# Substitutions in a minibinder against RimM

The target is ribosome maturation factor RimM from Buchnera aphidicola.

Target sequence: MTKKFLNIHLTIAKFGAAHGILGWIRVFSYTEKKENIFDYVPWFIKKEQKIIKILPKYWKILKKTFLVKINDVNNRSMAQKLTNYDILINQKTLPKLNNNEYYWKDIVDCTVFDTNFIKLGRVSELIRTPSNDILVVKASNIKNISQNDMLIPFLHPQIISEVNINNKKIVIKNWKQTFE

Starting binder: METPEELLKRMRKILKESGDNKKEAFKMLSDMLEEYLHKSKYKEENKEEAEKLKLKVDGLTIEYLQKIRKEEKNQ

Predicted complex (target, then binder):
Amino acid sequence: MTKKFLNIHLTIAKFGAAHGILGWIRVFSYTEKKENIFDYVPWFIKKEQKIIKILPKYWKILKKTFLVKINDVNNRSMAQKLTNYDILINQKTLPKLNNNEYYWKDIVDCTVFDTNFIKLGRVSELIRTPSNDILVVKASNIKNISQNDMLIPFLHPQIISEVNINNKKIVIKNWKQTFE
Amino acid sequence: METPEELLKRMRKILKESGDNKKEAFKMLSDMLEEYLHKSKYKEENKEEAEKLKLKVDGLTIEYLQKIRKEEKNQ
């Protein structure tokens, strides 16, 4: 017997304009705690009587909204096809978690490694900037030079190679070479 | 049209003159960057240049943040 969820999809957010040329898209959350929308995966849109699954992979905060990277949406043209669609969830996924701080809280305290898996430090905070958000990474080996926090742009895949929120692990490429 | 280097020079000046007023400085830079990217074509052949510019802006904001955070710790 096939499982069916008739008209029990709830609107929790909306896709806005494409942002940039790499497939990022703005998302406006309707939830009281705006980050909660990322707890309610998978997302869906309704297009021409079809429910289409949408999988967010990465997100960041920009000017009280979210920029979101969707699986297999890799350029501006693809992102623009999502603009103005309501983001739906299945009612049964409400409210499964009490962890409502997962973007900032899940990134804060992550251990940061380079691509050779050498530990660089731990994320203490994120700073919003005019361009990319910046990870503040406190070195684990040298606490006497804490004024030398590493500031690393949160830019995937150019600088951030991997983010594993469940394991609290972030892998970065050699960020000094990226600032050339 | 203004070159990326000329834009970055203006941004650096704004950051120097803003002192620790991060909110105002970042708003001004955000407006400047958005306007510049709008005026410049970012066709598919220009997307690498837009990314390079954004990374250079990251460099400026990181220098600024390091300076003001160091001053906060010394107080």
């Amino acid at each position: 017997m096939t499982k069916k969820f008739l008209n029990i999809h709830l609107t929790i957010a909306k896709f806005g304009a494409a942002h940039g040329i790499l497939g990022w898209i703005r998302v406006f959350s309707y939830t009281e705690k705006k980050e909660n929308i990322f707890d309610y995966v998978p997302w869906f849109i309704k297009k021409e009587q079809k429910i289409i699954k949408i999988l967010p992979k990465y997100w960041k905060i920009l000017k009280k909204t979210f920029l979101v990277k969707i699986n297999d949406v890799n350029n501006r043209s693809m992102a623009q096809k999502l603009t103005n669609y309501d983001i739906l969830i299945n009612q049964k996924t409400l409210p499964k978690l009490n962890n409502n701080e997962y973007y900032w809280k899940d990134i804060v305290d992550c251990t940061v490694f380079d691509t050779n898996f050498i530990k660089l430090g731990r994320v203490s905070e994120l700073i919003r900037t005019p361009s990319n958000d910046i990870l503040v990474v406190k070195a684990s080996n040298i606490k006497n030079i804490s004024q030398n926090d590493m500031l690393i742009p949160f830019l995937h895949p150019q600088i951030i190679s991997e983010v594993n929120i469940n394991n609290k692990k972030i892998v970065i490429k050699n960020w000094k070479q990226t600032f050339e | 049209m203004e070159t990326p280097e000329e834009l970055l020079k203006r941004m650096r000046k704004i950051l120097k003159e803003s002192g620790d007023n991060k909110k105002e400085a970042f708003k001004m830079l955000s407006d400047m960057l958005e306007e510049y990217l709008h005026k410049s074509k970012y066709k598919e052949e220009n997307k690498e240049e837009a990314e390079k510019l954004k990374l250079k802006v990251d460099g400026l904001t990181i220098e600024y943040l390091q300076k003001i955070r160091k001053e906060e710790k010394n107080q």

Every structure and outcome here comes from computational prediction, and none from measurement.

## Mutant 1

Q: How do N46T and K73A affect the starting binder?

A: Predicted affinity increases, making this mutant the current lead. Binder loop position 46 has no steady contact either way. In helix 3, Ala73 gives up a salt bridge to target Asp149 but removes a positive charge near target Lys138. Relieved repulsion may help, though neither substitution is tested alone.

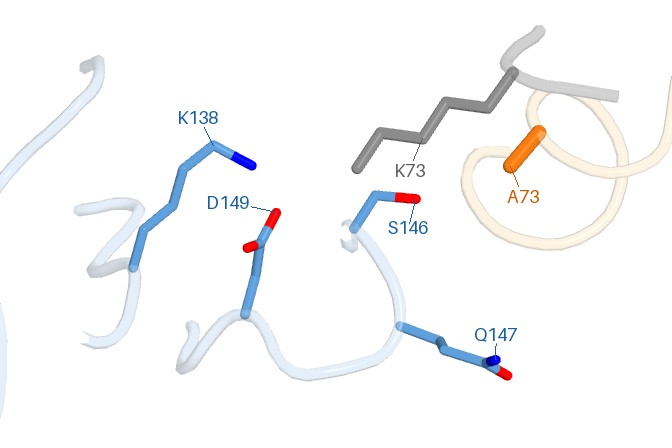
K73A near target Lys138 and Asp149, with the old side chain gray, the new one orange and target residues blue. Here and below, any dashes link polar atoms that lie close in one sampled model; the discussion ignores those that don't recur across predictions.

## Mutant 2

Q: What follows from G59E, I62L, L65F and Q66W in helix 3?

A: Computed binding goes down sharply, with no reliable pose. In the current lead, Ile62, Leu65 and Gln66 cover a hydrophobic target patch including Ile127, Ile134 and Leu151. Larger side chains may crowd it.

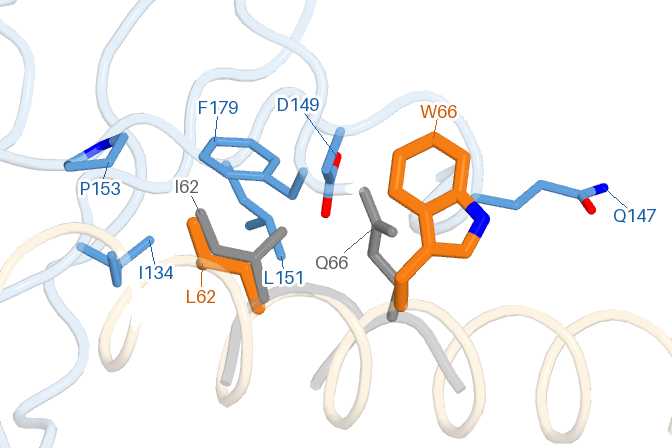
I62L and Q66W overlaid on the earlier pose, near target Ile134 and Leu151.

## Mutant 3

Q: How does the binder fare with L33I, E63D, L65F and Q66V?

A: It is a far poorer predicted binder and cannot be placed confidently. The replaced Leu33, Leu65 and Gln66 meet target Ser131, Ile127 and Leu151, respectively. Phe65 recurs from mutant 2, making it a suspect without isolating it.

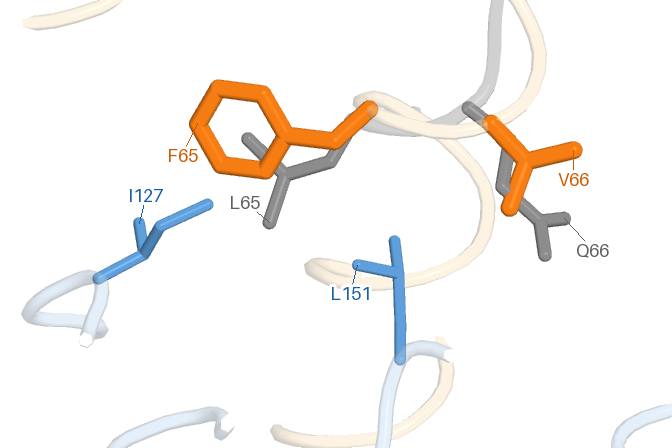
L65F and Q66V overlaid on the earlier pose, near target Ile127 and Leu151.

## Mutant 4

Q: What does I62K do alone?

A: Predicted affinity decreases steeply, leaving the pose uncertain. Binder Ile62 nestles among target Ile134, Leu151, Pro153 and Phe179. Lysine would bring a charge into this nonpolar cluster, where shedding water is probably costly.

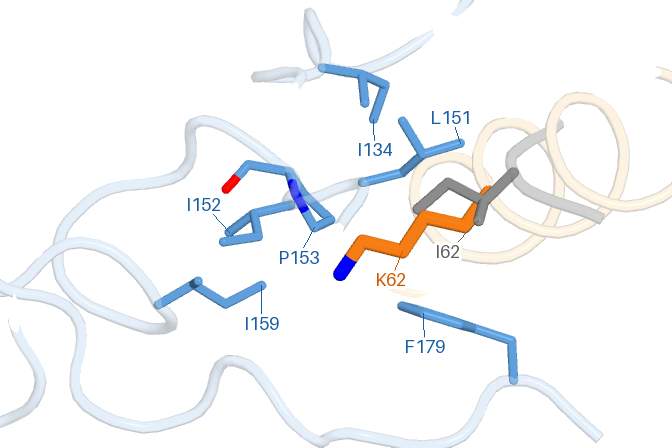
I62K overlaid on the earlier pose, near target Ile134, Leu151 and Pro153.

## Mutant 5

Q: What happens with F26L, S30K, E51D and E63K?

A: The modelled interface deteriorates greatly. In helix 2, Phe26 rests on target Thr129 and Pro130, whereas Leu26 only grazes that loop. Lys30 still meets Pro130, but the shorter Asp51 loses the hydrogen bond to target Gln158. Either loss could contribute.

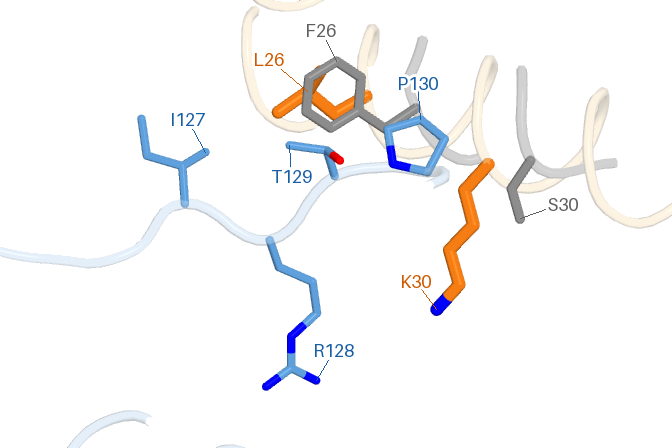
F26L and S30K beside target Thr129 and Pro130.

## Mutant 6

Q: How are K22R, E51I, I62E and L65Q judged together?

A: They are strongly disfavored by the calculation, which finds no dependable pose. Binder Glu62 and Gln65 put polar groups where hydrocarbon covers target Ile134 and Ile127, plausibly repeating the problem of mutant 4.

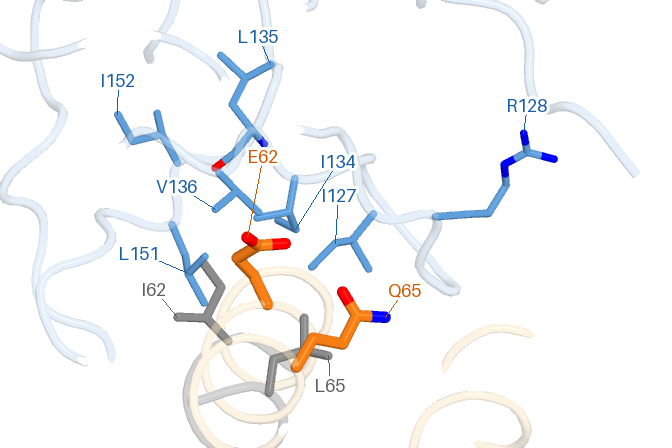
I62E and L65Q overlaid on the earlier pose, near target Ile127 and Ile134.

## Mutant 7

Q: What is the effect of E51Q with K54L?

A: Computed binding is essentially unchanged, and the current lead stays. Binder Gln51 only brushes target Gln158, while Leu54 lies against target Ser131 without the earlier backbone hydrogen bond. Both lost hydrogen bonds appear dispensable.

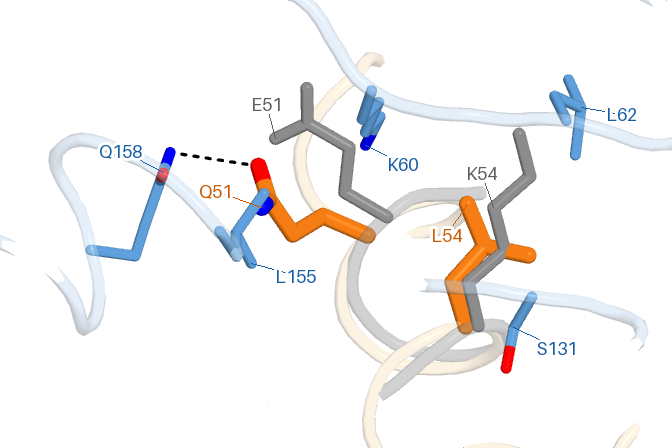
E51Q and K54L near target Gln158 and Ser131, with the old binder overlaid on the new pose.

## Mutant 8

Q: Where do K22M and D58F take the design?

A: Predicted affinity decreases greatly, and no trustworthy pose emerges. Binder Lys22 hardly reaches the target, but Asp58 in helix 3 hydrogen-bonds to target Ser131 and Asn132. Phenylalanine's bulky ring cannot supply those bonds, making it the likelier cause.

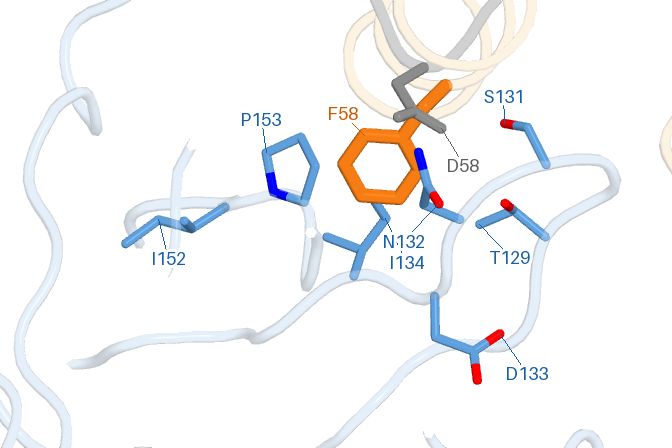
D58F overlaid on the earlier pose, near target Ser131 and Asn132.

## Mutant 9

Q: What does K54Y do by itself?

A: The modelled interface is about as good, so the current lead remains. Tyr54 still leans on target Ser131, although its backbone hydrogen bond and binder Leu33's contact there disappear. Position 54 seems to accept varied side chains.

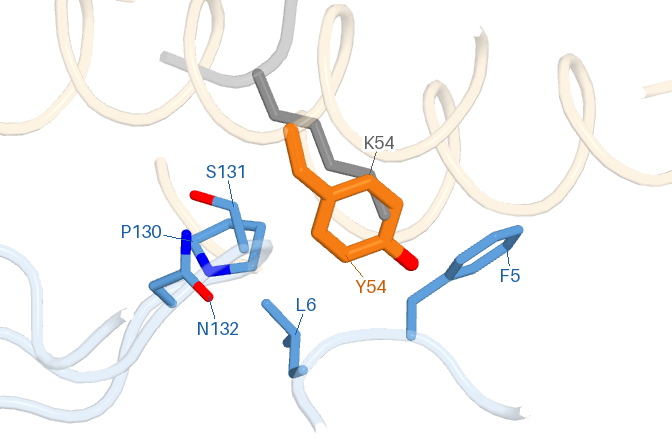
K54Y beside target Pro130, Ser131 and Asn132.

## Mutant 10

Q: What comes of L33P?

A: Computed binding drops steeply, with no convincing pose. Binder Leu33 sits in helix 2 against target Ser131. Proline lacks the backbone NH that helical hydrogen bonding needs, so it may distort the helix.

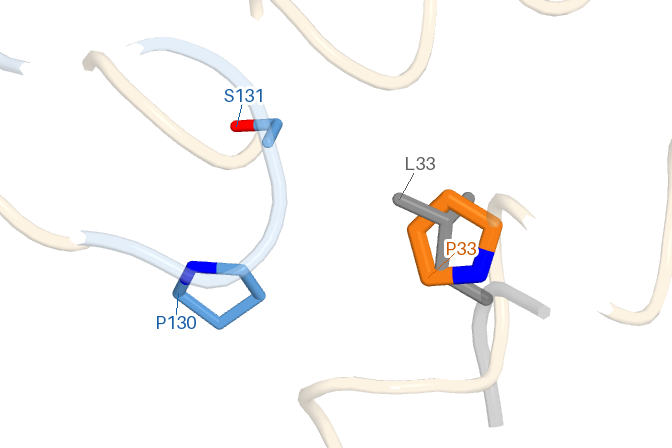
L33P overlaid on the earlier pose, near target Pro130 and Ser131.

## Mutant 11

Q: How does I62L fare on its own?

A: This mutant is a poorer predicted binder. Leu62 touches the same four target residues as isoleucine, but binder Leu33, Glu51 and Asp58 each lose a contact while Arg69 gains some. Moving the side chain's branch point may subtly reseat the binder.

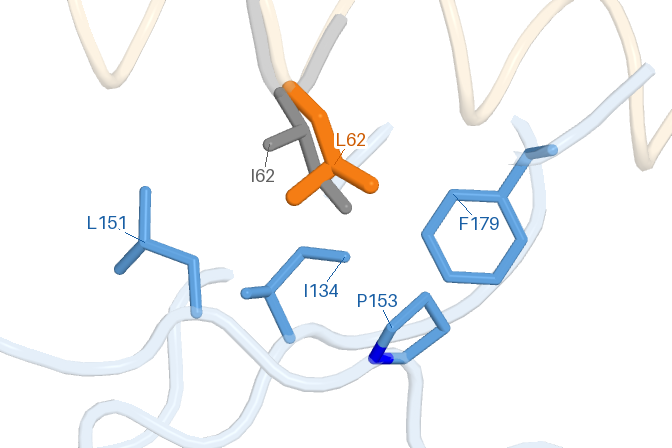
I62L among target Ile134, Leu151, Pro153 and Phe179.

## Mutant 12

Q: What results from L55H and L65I in helix 3?

A: The pair is heavily disfavored by the calculation, and the pose is unresolved. Binder Leu55 normally meets target Leu155, and Leu65 meets target Ile127. Isoleucine stays nonpolar, so the more polar histidine is the likelier mismatch.

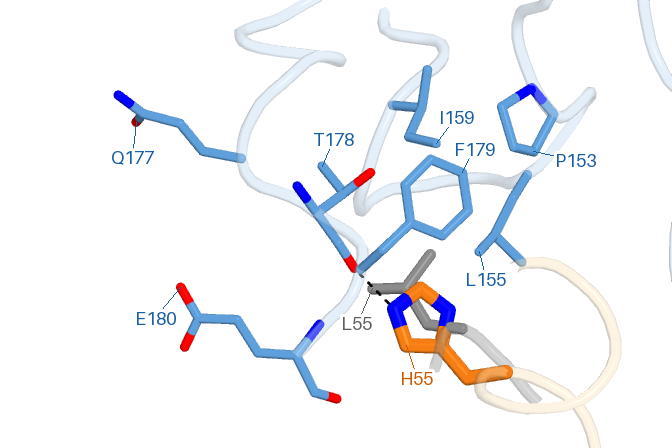
L55H near target Pro153, Leu155 and Ile159.

## Mutant 13

Q: What do S30G and Q66Y bring?

A: Predicted affinity decreases. Binder Tyr66 adds a hydrogen bond to the backbone of target Leu151, but Gly30 loses most of serine's contact with target Pro130. Glycine may also loosen helix 2.

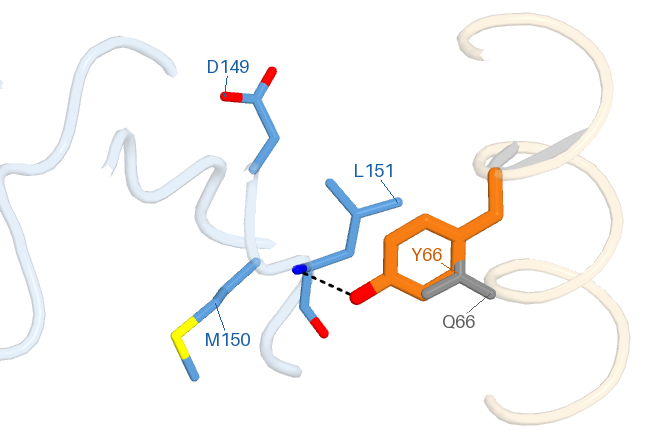
Q66Y beside target Asp149 and Leu151.

## Mutant 14

Q: How does D58S perform alongside Q66N?

A: The modelled interface deteriorates. Of Asp58's hydrogen bonds to the target loop, Ser58 keeps just one, to Asn132. Binder Asn66 scarcely reaches target Leu151. Either shortened side chain could be responsible.

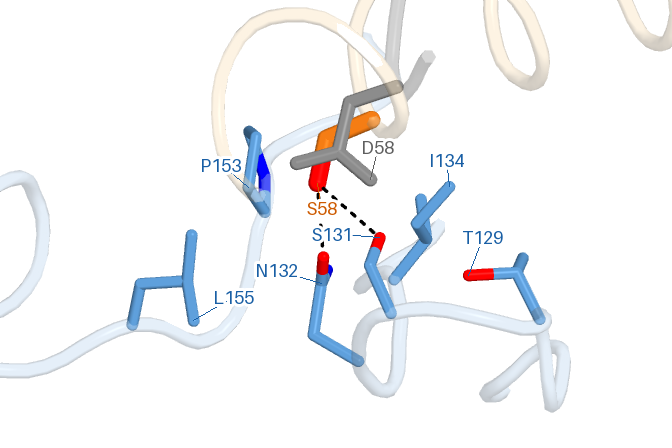
D58S beside target Ser131 and Asn132.

## Mutant 15

Q: What does E51V do alone?

A: Computed binding goes up, and this mutant becomes the current lead. In helix 3, Val51 trades a hydrogen bond to target Gln158 for packing against it. Since glutamine here, paired with K54L, brings no gain, nonpolar contact may matter more than removing the charge.

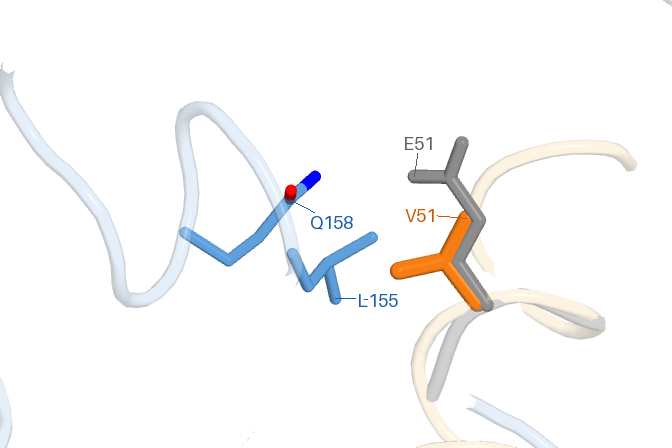
E51V near target Leu155 and Gln158, with the old binder overlaid on the new pose.

## Mutant 16

Q: What happens with S30G, D31E, V51I and D58S?

A: Together they make a poorer predicted binder. Ile51 preserves the packing against target Gln158, and position 31 has no steady contact. Gly30 again withdraws from target Pro130, while Ser58 bonds to target Ser131 and Asn132 but misses Asn132's backbone. Either loss might matter.

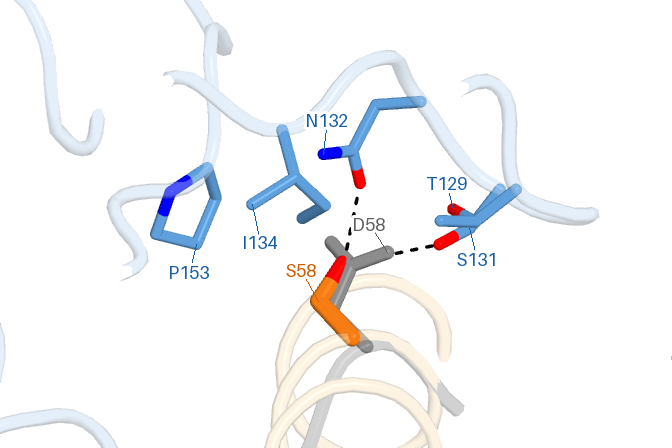
D58S near target Ser131, Asn132 and Pro153.

## Mutant 17

Q: How does D58S fare with A73R?

A: Computed binding goes down. Binder Ser58 again misses the backbone of target Asn132. Arg73 hydrogen-bonds to target Asn148 but restores the positive charge removed in mutant 1, which may be a liability.

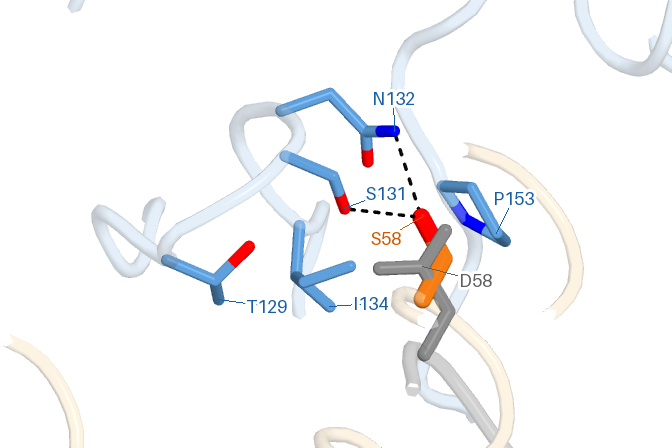
D58S beside target Thr129, Ser131 and Asn132.

## Mutant 18

Q: What is the result of S40A, D58S, T61I and L65I?

A: The modelled interface improves, giving a new current lead. Binder Ile61 packs against target Thr129, which threonine only grazes, and Ile65 maintains contact with target Ile127 and Leu151. Ser58 now bonds to target Ser131 and Asn132, including Asn132's backbone. Ala40 makes no steady contact. Ile61 may help seat the loop against serine, but no substitution is isolated.

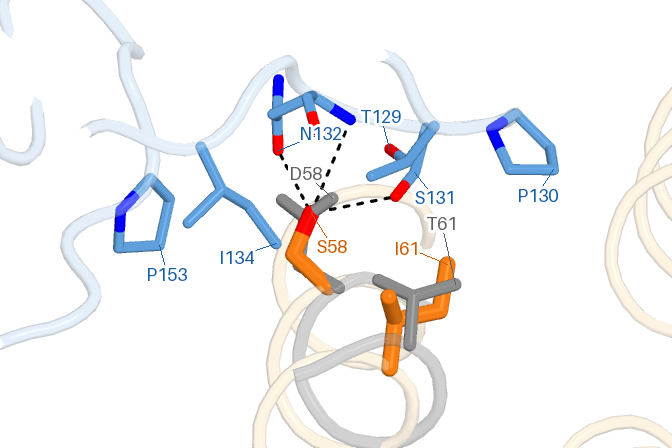
D58S and T61I near target Thr129, Ser131 and Asn132.

## The final design

Mutant 18 is the best overall and a far better predicted binder than the start. It carries S40A, N46T, E51V, D58S, T61I, L65I and K73A.

Final sequence: METPEELLKRMRKILKESGDNKKEAFKMLSDMLEEYLHKAKYKEETKEEAVKLKLKVSGLIIEYIQKIRKEEANQ

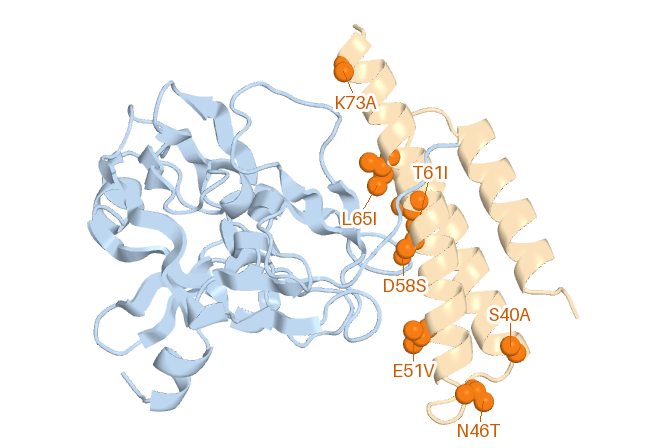
The final complex, with the target pale blue, the binder pale orange and side chains that differ from the start as orange spheres.

## What RimM wants from a binder

The predictions favor a nonpolar face on helix 3. Binder Ile62 fits among target Ile134, Leu151 and Pro153, where even leucine is disfavored. Around it, binder Leu55 covers target Leu155, Ile65 covers Ile127, and Val51 packs against Gln158.

At the target loop from Thr129 to Asn132, the models favor packing from binder Phe26, Ser30, Leu33 and Ile61, plus a small hydrogen-bonding residue at 58. Aspartate serves there, while serine accompanies a gain only alongside S40A, T61I and L65I. Binder Gln66 rests on target Leu151, Arg69 pairs with target Glu125 and Asp149, and position 54 is permissive.

The calculations argue against charge at binder position 62 and proline at 33. Combined substitutions suggest, less firmly, avoiding aromatics at 58 or 65, histidine at 55, glycine at 30 and positive charge at 73.